Student: What is the target, and where does the binder sit?

Tutor: It is an enamine/imine deaminase from Vibrio, possibly one domain of the full protein. The site is made of loops, and the binder is an 86-residue minibinder that faces them mainly with its beta strands. Every structure here is computed, and each effect on binding comes from a calculated assessment of the interface, not from an experiment.

Student: These are the sequences we start with.

Target: MKLTSSKRAPKAVGPYSHAAILSKTLCVSGQLPLDPKTMHMVSEDAAEQAKQCLKNGLAIVEDAGGTKARIARVGVYVTDMTDFDRINGVYEAFFGSHKPARLCVAVAALPLAAKVEMEFIADLS

Starting binder: GKSKLTDVVVRDDEVSFTLDGKRYVVPRKSANSFPQPDGDLVIFLRSSDGRAYLIFVVDKEKKTMTLSIYYPKTRKNDGGTAPIER

Modelled complex:
């Protein structure tokens, strides 16, 4: 097993790695909607937060040798399901014709009072 | 607001800085300190009134500390960057 990180994603704000590689499978830690350069929460808007989570996750996938088309599963965690349609619009635009397996659930809270967090599994083979 | 970060000192056992006129000292071994694979350090704190999240990044190569403050109730960001003095 190999732990890996990306300079193009926000620094880890906790005792975790950006991702782990198990054989040819990449498991990406939950991505908060932080700007990698400033570490700011990118917006109060959940759709903009979702866009940043996707960018951060993709950066880690790419730096580990994967591609967007090889993302196999996405966990989408929200604090308010009334944001779902807007988040889904951003998500669909991001992936285009690629349709990873997906979980989308509402949770009581997310770190830093984020509205959206996403985790990823990618196929590196 | 416009928080002001000054007098950043990085030692082997602690990081200290002045934020808005107050001096802070954070042990590098604390539960609030997260070493990064590239040698940078992240410090994560809550403000004393519980209203803000504070992320500090100690950049080893640039010799700077960057502060990101987030106020979830107003959804505002604040922060800045200061050079490391020592």
């Amino acid at each position: 097993m190999k732990l890996t990180s990306s300079k193009r994603a926000p620094k880890a704000v906790g005792p975790y790695s950006h991702a782990a590689i198990l054989s040819k499978t990449l498991c990406v830690s939950g991505q908060l909607p932080l700007d990698p350069k400033t570490m700011h929460m990118v917006s109060e808007d959940a759709a903009e937060q979702a866009k940043q989570c996707l960018k951060n996750g993709l950066a880690i996938v790419e730096d580990a040798g994967g591609t967007k088309a090889r993302i196999a599963r996405v966990g989408v965690y929200v604090t308010d399901m009334t944001d779902f349609d807007r988040i889904n619009g951003v998500y669909e635009a991001f992936f285009g014709s690629h349709k990873p397996a997906r979980l989308c659930v509402a949770v009581a809270a997310l770190p830093l009072a984020a509205k959206v967090e996403m985790e990823f599994i990618a196929d590196l083979s | 607001g416009k928080s002001k970060l000054t007098d950043v000192v990085v030692r082997d056992d602690e990081v200290s800085f002045t934020l808005d006129g107050k001096r802070y000292v954070v042990p590098r071994k604390s539960a609030n300190s997260f070493p990064q694979p590239d040698g940078d350090l992240v410090i994560f704190l809550r403000s004393s009134d519980g209203r803000a999240y504070l992320i500090f990044v100690v950049d080893k190569e640039k010799k700077t500390m960057t502060l990101s403050i987030y106020y979830p109730k107003t959804r505002k960001n604040d922060g800045g960057t200061a050079p490391i003095e020592r």

Which parts of the target form the site?

Tutor: Chiefly the stretches from Lys11 to Pro15 and from Lys37 to Glu44, along with Leu112, Ala113 and Lys115. Each trial makes substitutions in the working design, the best binder up to that point, and is compared with it.

Student: What happens with Ser68→Met/Asn77→Leu, on binder strands 6 and 7?

Tutor: The pair is predicted to impair binding severely. Ser68 hydrogen-bonds to the target's His40 and the backbone of Met39, while Asn77 rests against His40 and bonds to the backbone of Met41. Hydrophobic replacements plausibly give up those bonds, but the variant cannot be placed reliably, and neither substitution can be blamed alone.

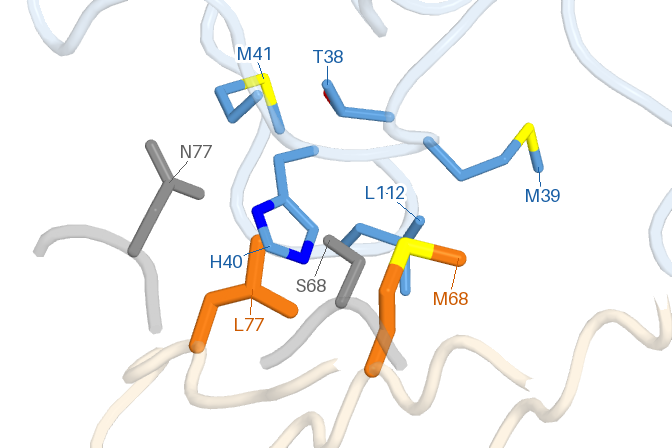
Ser68→Met/Asn77→Leu near target Met39, His40 and Met41, with old side chains in gray, new ones in orange and target residues in blue. Each close-up shows one of several predicted models, with close polar atoms joined by dashes; the text follows the consensus of the predictions, so the two can differ.

Student: What about Gln36→Glu, on strand 3?

Tutor: That is predicted to impair binding. Gln36 lies against the target's Lys11 and hydrogen-bonds to the backbone of Ala12. Glutamate keeps the lysine contact but loses the bond, perhaps because it has no amide to donate one. It forms no salt bridge either, and the binder's Asp38 and Asp40 already pair with Lys11.

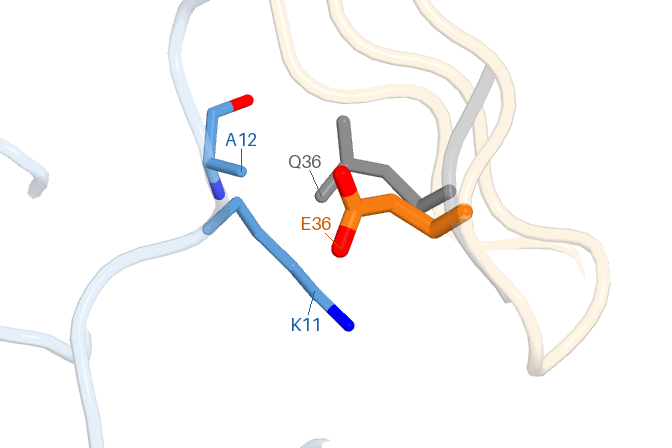
Gln36→Glu beside target Lys11 and Ala12.

Student: And Asn77→Met?

Tutor: The prediction is that it impairs binding. Methionine touches the target's His40 and Met41, but the hydrogen bond to the Met41 backbone disappears, as does binder Pro72's contact with target Ala113. Nonpolar contact seems a poor exchange for a polar group that satisfies exposed backbone.

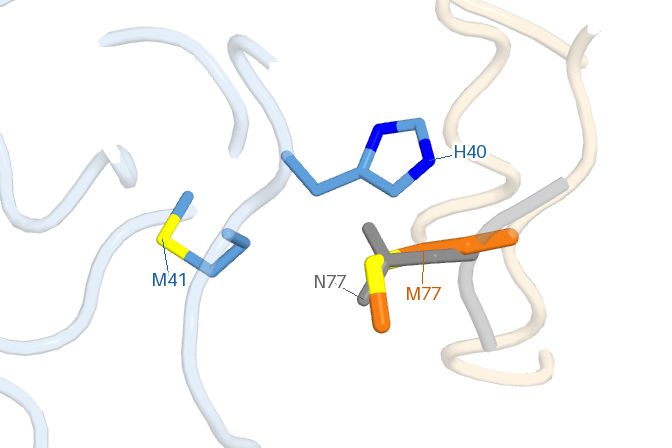
Asn77→Met beside target His40 and Met41.

Student: How does Arg75→Ile, on strand 7, fare?

Tutor: It is predicted to impair binding greatly. Arg75 lies against the target's Glu44, though also near the like charge of Lys115. Isoleucine removes that possible repulsion, but a long, charged side chain may simply suit this polar spot better. No dependable bound arrangement emerges, so the cause stays uncertain.

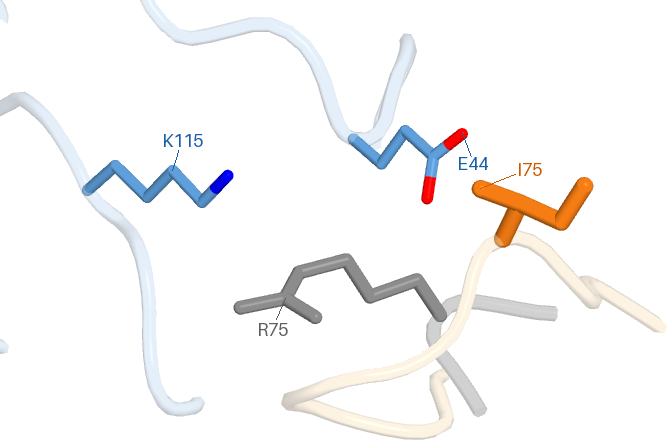
Arg75→Ile laid onto the earlier design's pose, with target Glu44 and Lys115.

Student: What does Gln36→Pro/Leu67→Ala do?

Tutor: Together they are expected to impair binding. Neither new residue keeps steady contact with the target, although Leu67 only grazed His40 to begin with. Gln36's contacts with Lys11 and Ala12 vanish, and the binder's Phe34 comes away from target Val13, Gly14 and Pro15. Proline may distort the strand, but its effect is not separated from alanine's.

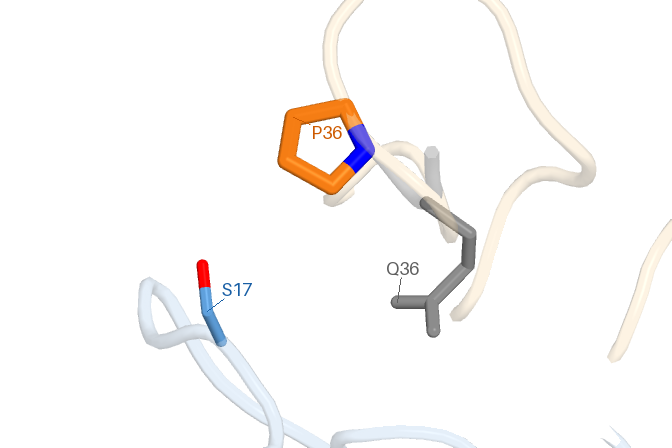
Gln36→Pro, with the old binder laid onto the new pose and target Ser17 drawn.

Student: And Gln36→Lys?

Tutor: Lysine is predicted to impair binding sharply. It hydrogen-bonds to the backbone of target Ala12 and Gly14, but it leaves Lys11, and binder Phe34 loses its contact with Val13. A positive charge near Lys11 may unsettle this patch. Backbone bonding alone is evidently not enough at position 36.

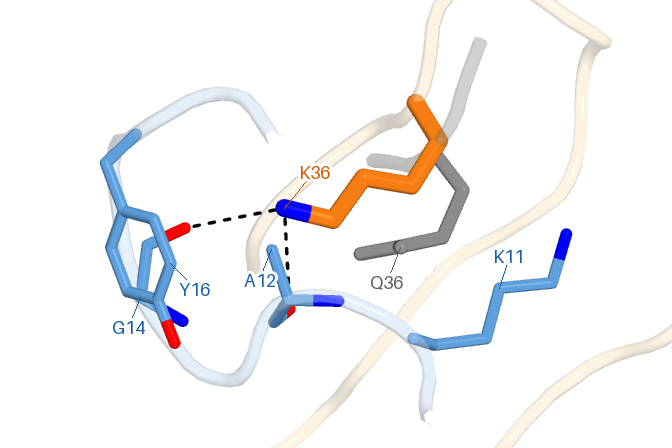
Gln36→Lys among target Lys11, Ala12, Gly14 and Tyr16.

Student: What comes of Val42→Thr/Ser68→Tyr, on strands 4 and 6?

Tutor: This combination is predicted to impair binding heavily. Val42 offers a nonpolar surface to the target's Lys11 and Val13, and Ser68 fits closely against Met39 and His40. Threonine adds polarity to the first spot, and tyrosine may crowd the second. Either could be responsible, since the variant has no trustworthy placement to inspect.

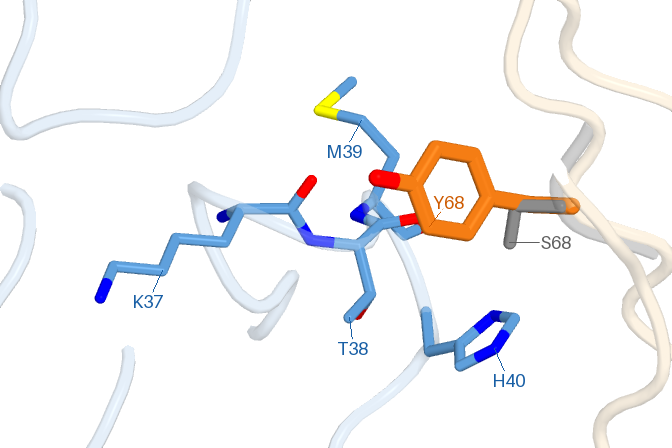
Ser68→Tyr laid onto the earlier design's pose, with target Lys37, Thr38, Met39 and His40.

Student: What about Tyr70→Arg/Asp78→Glu, on strands 6 and 7?

Tutor: These are predicted to improve binding, and both enter the working design. Tyr70 rested on the target's Met41. Arginine keeps that contact, reaches Leu112, forms a salt bridge with Glu44 and hydrogen-bonds to the backbone of Leu112 and Ala113. Its long stem and charged tip suit a spot that mixes nonpolar side chains, an acid and exposed backbone.

Elsewhere, binder Arg75 gains a salt bridge to Glu44 and Thr66 meets target Thr38, while Pro72 slips from Ala113. Position 78 only brushes His40 before and after. The contacts point toward arginine, but no variant isolates it.

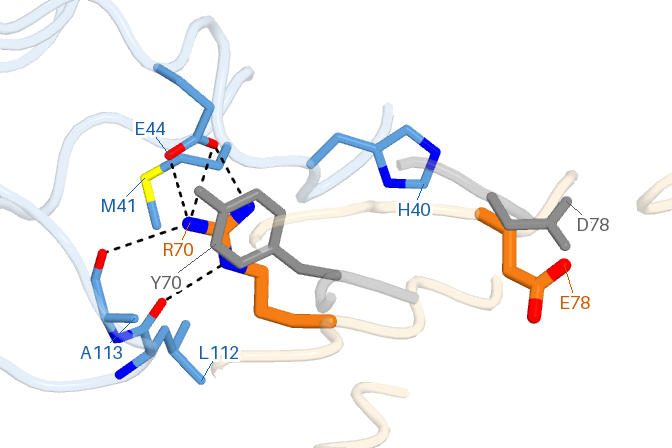
Tyr70→Arg/Asp78→Glu with target His40, Met41, Glu44, Leu112 and Ala113.

Student: How does Phe34→Leu/Gln36→Asp, on strand 3, turn out?

Tutor: It is predicted to impair binding. Asp36 makes a salt bridge with the target's Lys11 but lacks glutamine's bond to Ala12. Leu34 has no lasting target contact, where phenylalanine covered Val13, Gly14 and Pro15. The new charge pair apparently cannot offset those losses, whose separate costs are unknown.

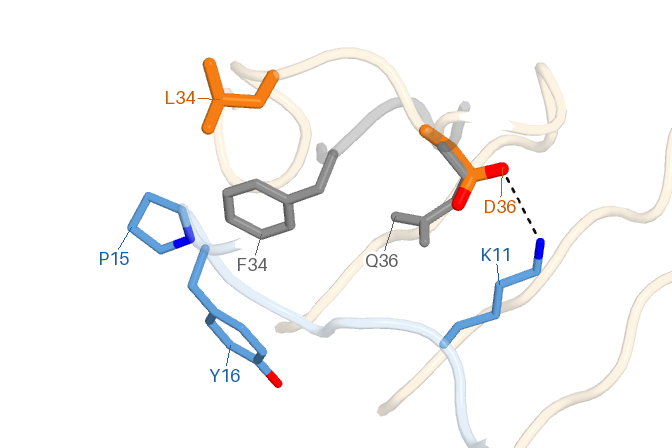
Phe34→Leu/Gln36→Asp, with the old binder laid onto the new pose and target Lys11, Pro15 and Tyr16 drawn.

Student: And Pro72→Leu, in a binder loop?

Tutor: Leucine is predicted to improve binding, so the working design keeps it. Proline was only skimming the target's Ala113, whereas leucine settles against Leu112. The benefit probably comes from covering more of that hydrophobic side chain, which binder Phe44, Tyr53 and Arg70 also contact.

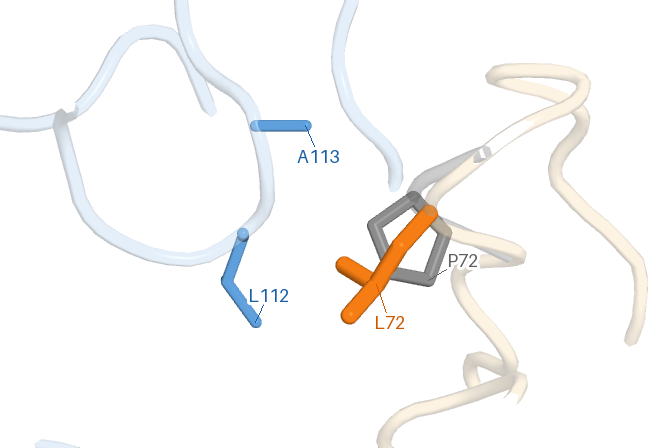
Pro72→Leu beside target Leu112 and Ala113.

Student: What does Phe34→Tyr do?

Tutor: Predicted binding is essentially unchanged, and phenylalanine stays. Tyrosine covers the same target residues, Val13, Gly14 and Pro15. The ring seems to do the work, and the added hydroxyl finds no hydrogen-bond partner on the target.

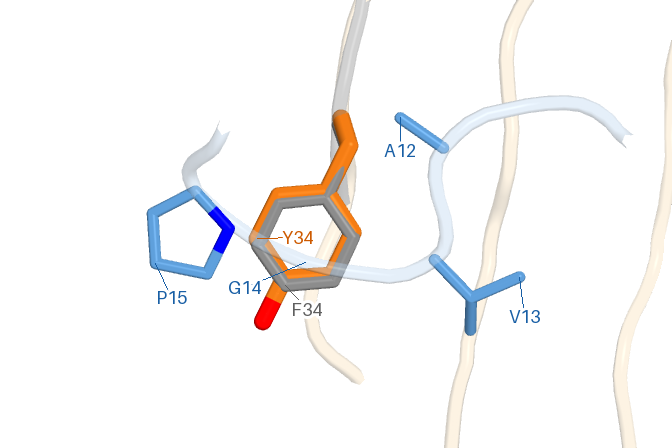
Phe34→Tyr with target Ala12, Val13, Gly14 and Pro15.

Student: And Phe34→Tyr/Pro37→Gln?

Tutor: The pair leaves predicted binding about the same and is not adopted. Tyr34 again preserves the ring's contacts. In the binder loop, Pro37 hardly reached target Ser5, while glutamine lies along Leu3, Thr4 and Ser5 and bonds to the backbone of Leu3 and Ser5. Since tyrosine alone is neutral, glutamine appears to add little, which its new contacts do not explain.

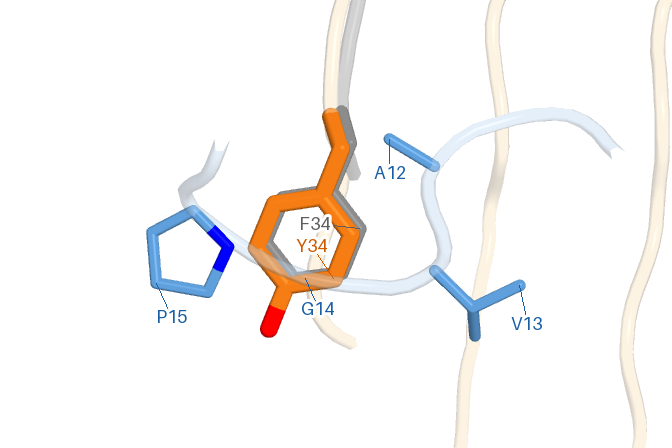
Phe34→Tyr from this pair, with target Ala12, Val13, Gly14 and Pro15.

Student: What happens with Phe34→Asp/Gln36→Ala?

Tutor: They are predicted to impair binding drastically. Neither position stays in steady touch with the target, so both the ring's cover of Val13 to Pro15 and the amide's bond to Ala12 are gone. Aspartate is a poor chemical match for a nonpolar stretch, and alanine is probably too short, though their effects are entangled.

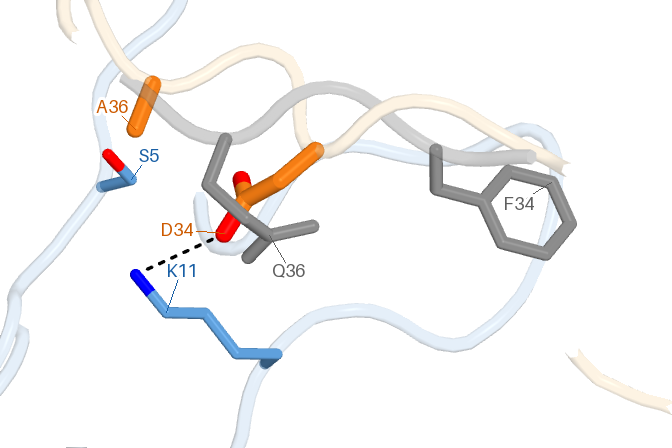
Phe34→Asp/Gln36→Ala, with the old binder laid onto the new pose and target Ser5 and Lys11 drawn.

Student: What about Phe34→Asn?

Tutor: Even alone, it is predicted to impair binding strongly. Asparagine touches the target's Gly14 but loses Val13 and Pro15. Set beside the tyrosine result, this suggests that the loop needs a broad, flat, largely nonpolar face, which a small amide cannot supply.

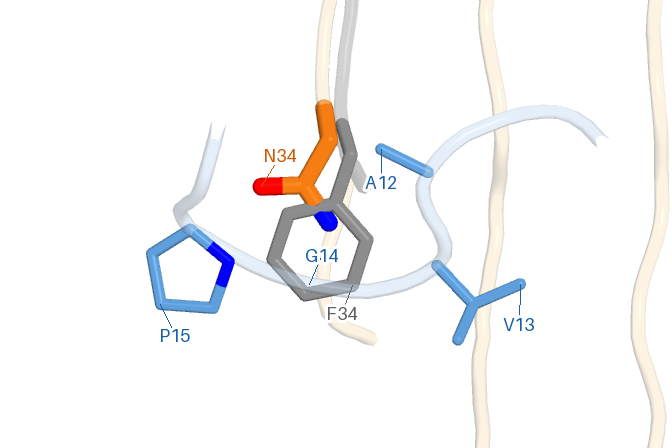
Phe34→Asn with target Ala12, Val13, Gly14 and Pro15.

Student: And Arg75→Leu?

Tutor: By prediction, it impairs binding. Leucine still touches the target's Glu44 but gives up the salt bridge and the contact with Lys115. Attraction to Glu44 seems to outweigh any repulsion from the lysine. The bridge cannot be the whole explanation, though, because isoleucine fared badly in a design that lacked it.

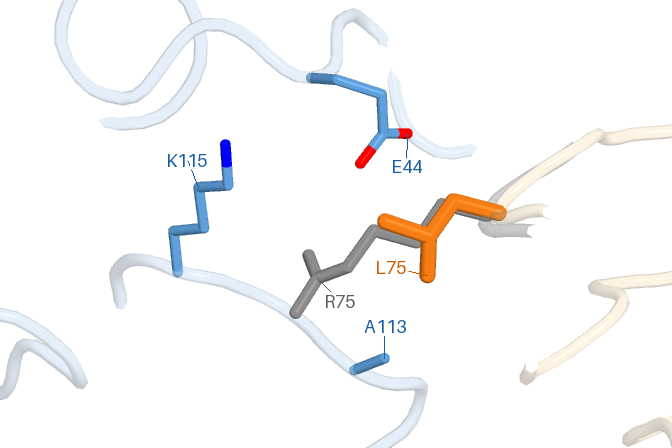
Arg75→Leu with target Glu44, Ala113 and Lys115.

Student: How does Asn77→Val fare?

Tutor: Valine is predicted to impair binding. It stays against the target's His40, but its side chain cannot bond to the Met41 backbone, and binder Thr66 loses touch with target Thr38. Methionine lost the same hydrogen bond, which supports the inference that asparagine's amide matters here.

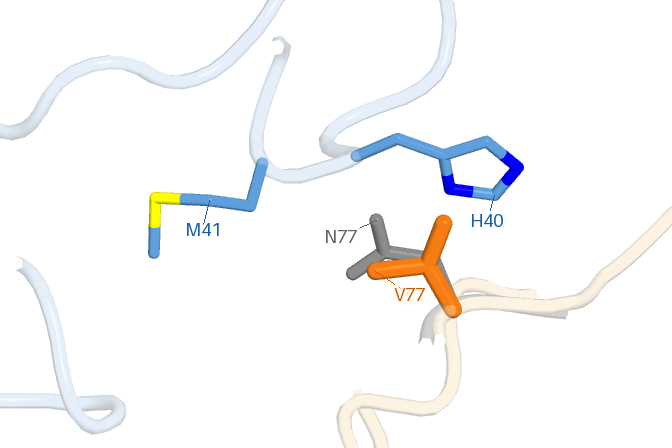
Asn77→Val beside target His40 and Met41.

Student: So which design comes out best?

Tutor: The one carrying Tyr70→Arg/Pro72→Leu/Asp78→Glu. It is predicted to bind far better than the starting binder, and its interface is modelled with confidence.

Final binder: GKSKLTDVVVRDDEVSFTLDGKRYVVPRKSANSFPQPDGDLVIFLRSSDGRAYLIFVVDKEKKTMTLSIRYLKTRKNEGGTAPIER

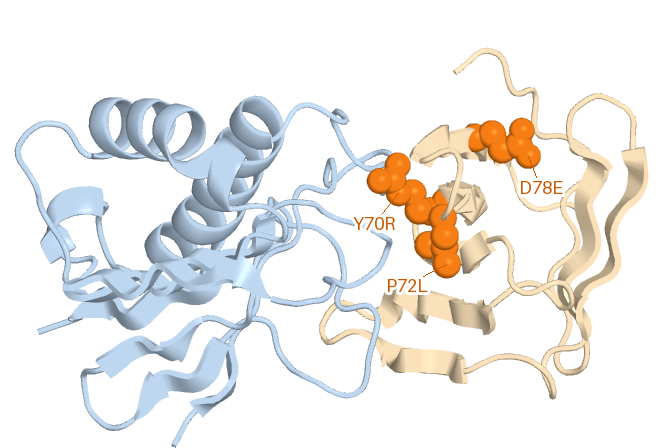
The whole final complex, with the target in pale blue, the binder in pale orange and the side chains that differ from the start as orange spheres.

Student: What does this target want from a binder?

Tutor: Along the target's Lys11 to Pro15, the predictions favor an aromatic ring at binder position 34, either phenylalanine or tyrosine, and a neutral glutamine at 36. Binder Asp38 and Asp40 pair with Lys11, while Val42, Phe44, Ile55 and Val57 supply nonpolar surface around Lys11 and Val13, though none of these is tested alone.

At the target's Met39 to Met41, they favor compact hydrogen-bonding side chains: Asn77 and, on evidence from paired substitutions only, Ser68. Around target Glu44 and Leu112, they favor arginine at binder position 75, a hydrophobic leucine at 72, and probably arginine at 70, which arrives together with Glu78.

They disfavor small polar residues at 34, either charge at 36, hydrophobic replacements at 75 or 77, and possibly bulk at 68. Extra contacts alone do not promise better predicted binding, especially when they cost an existing backbone hydrogen bond or the ring's hold on Val13.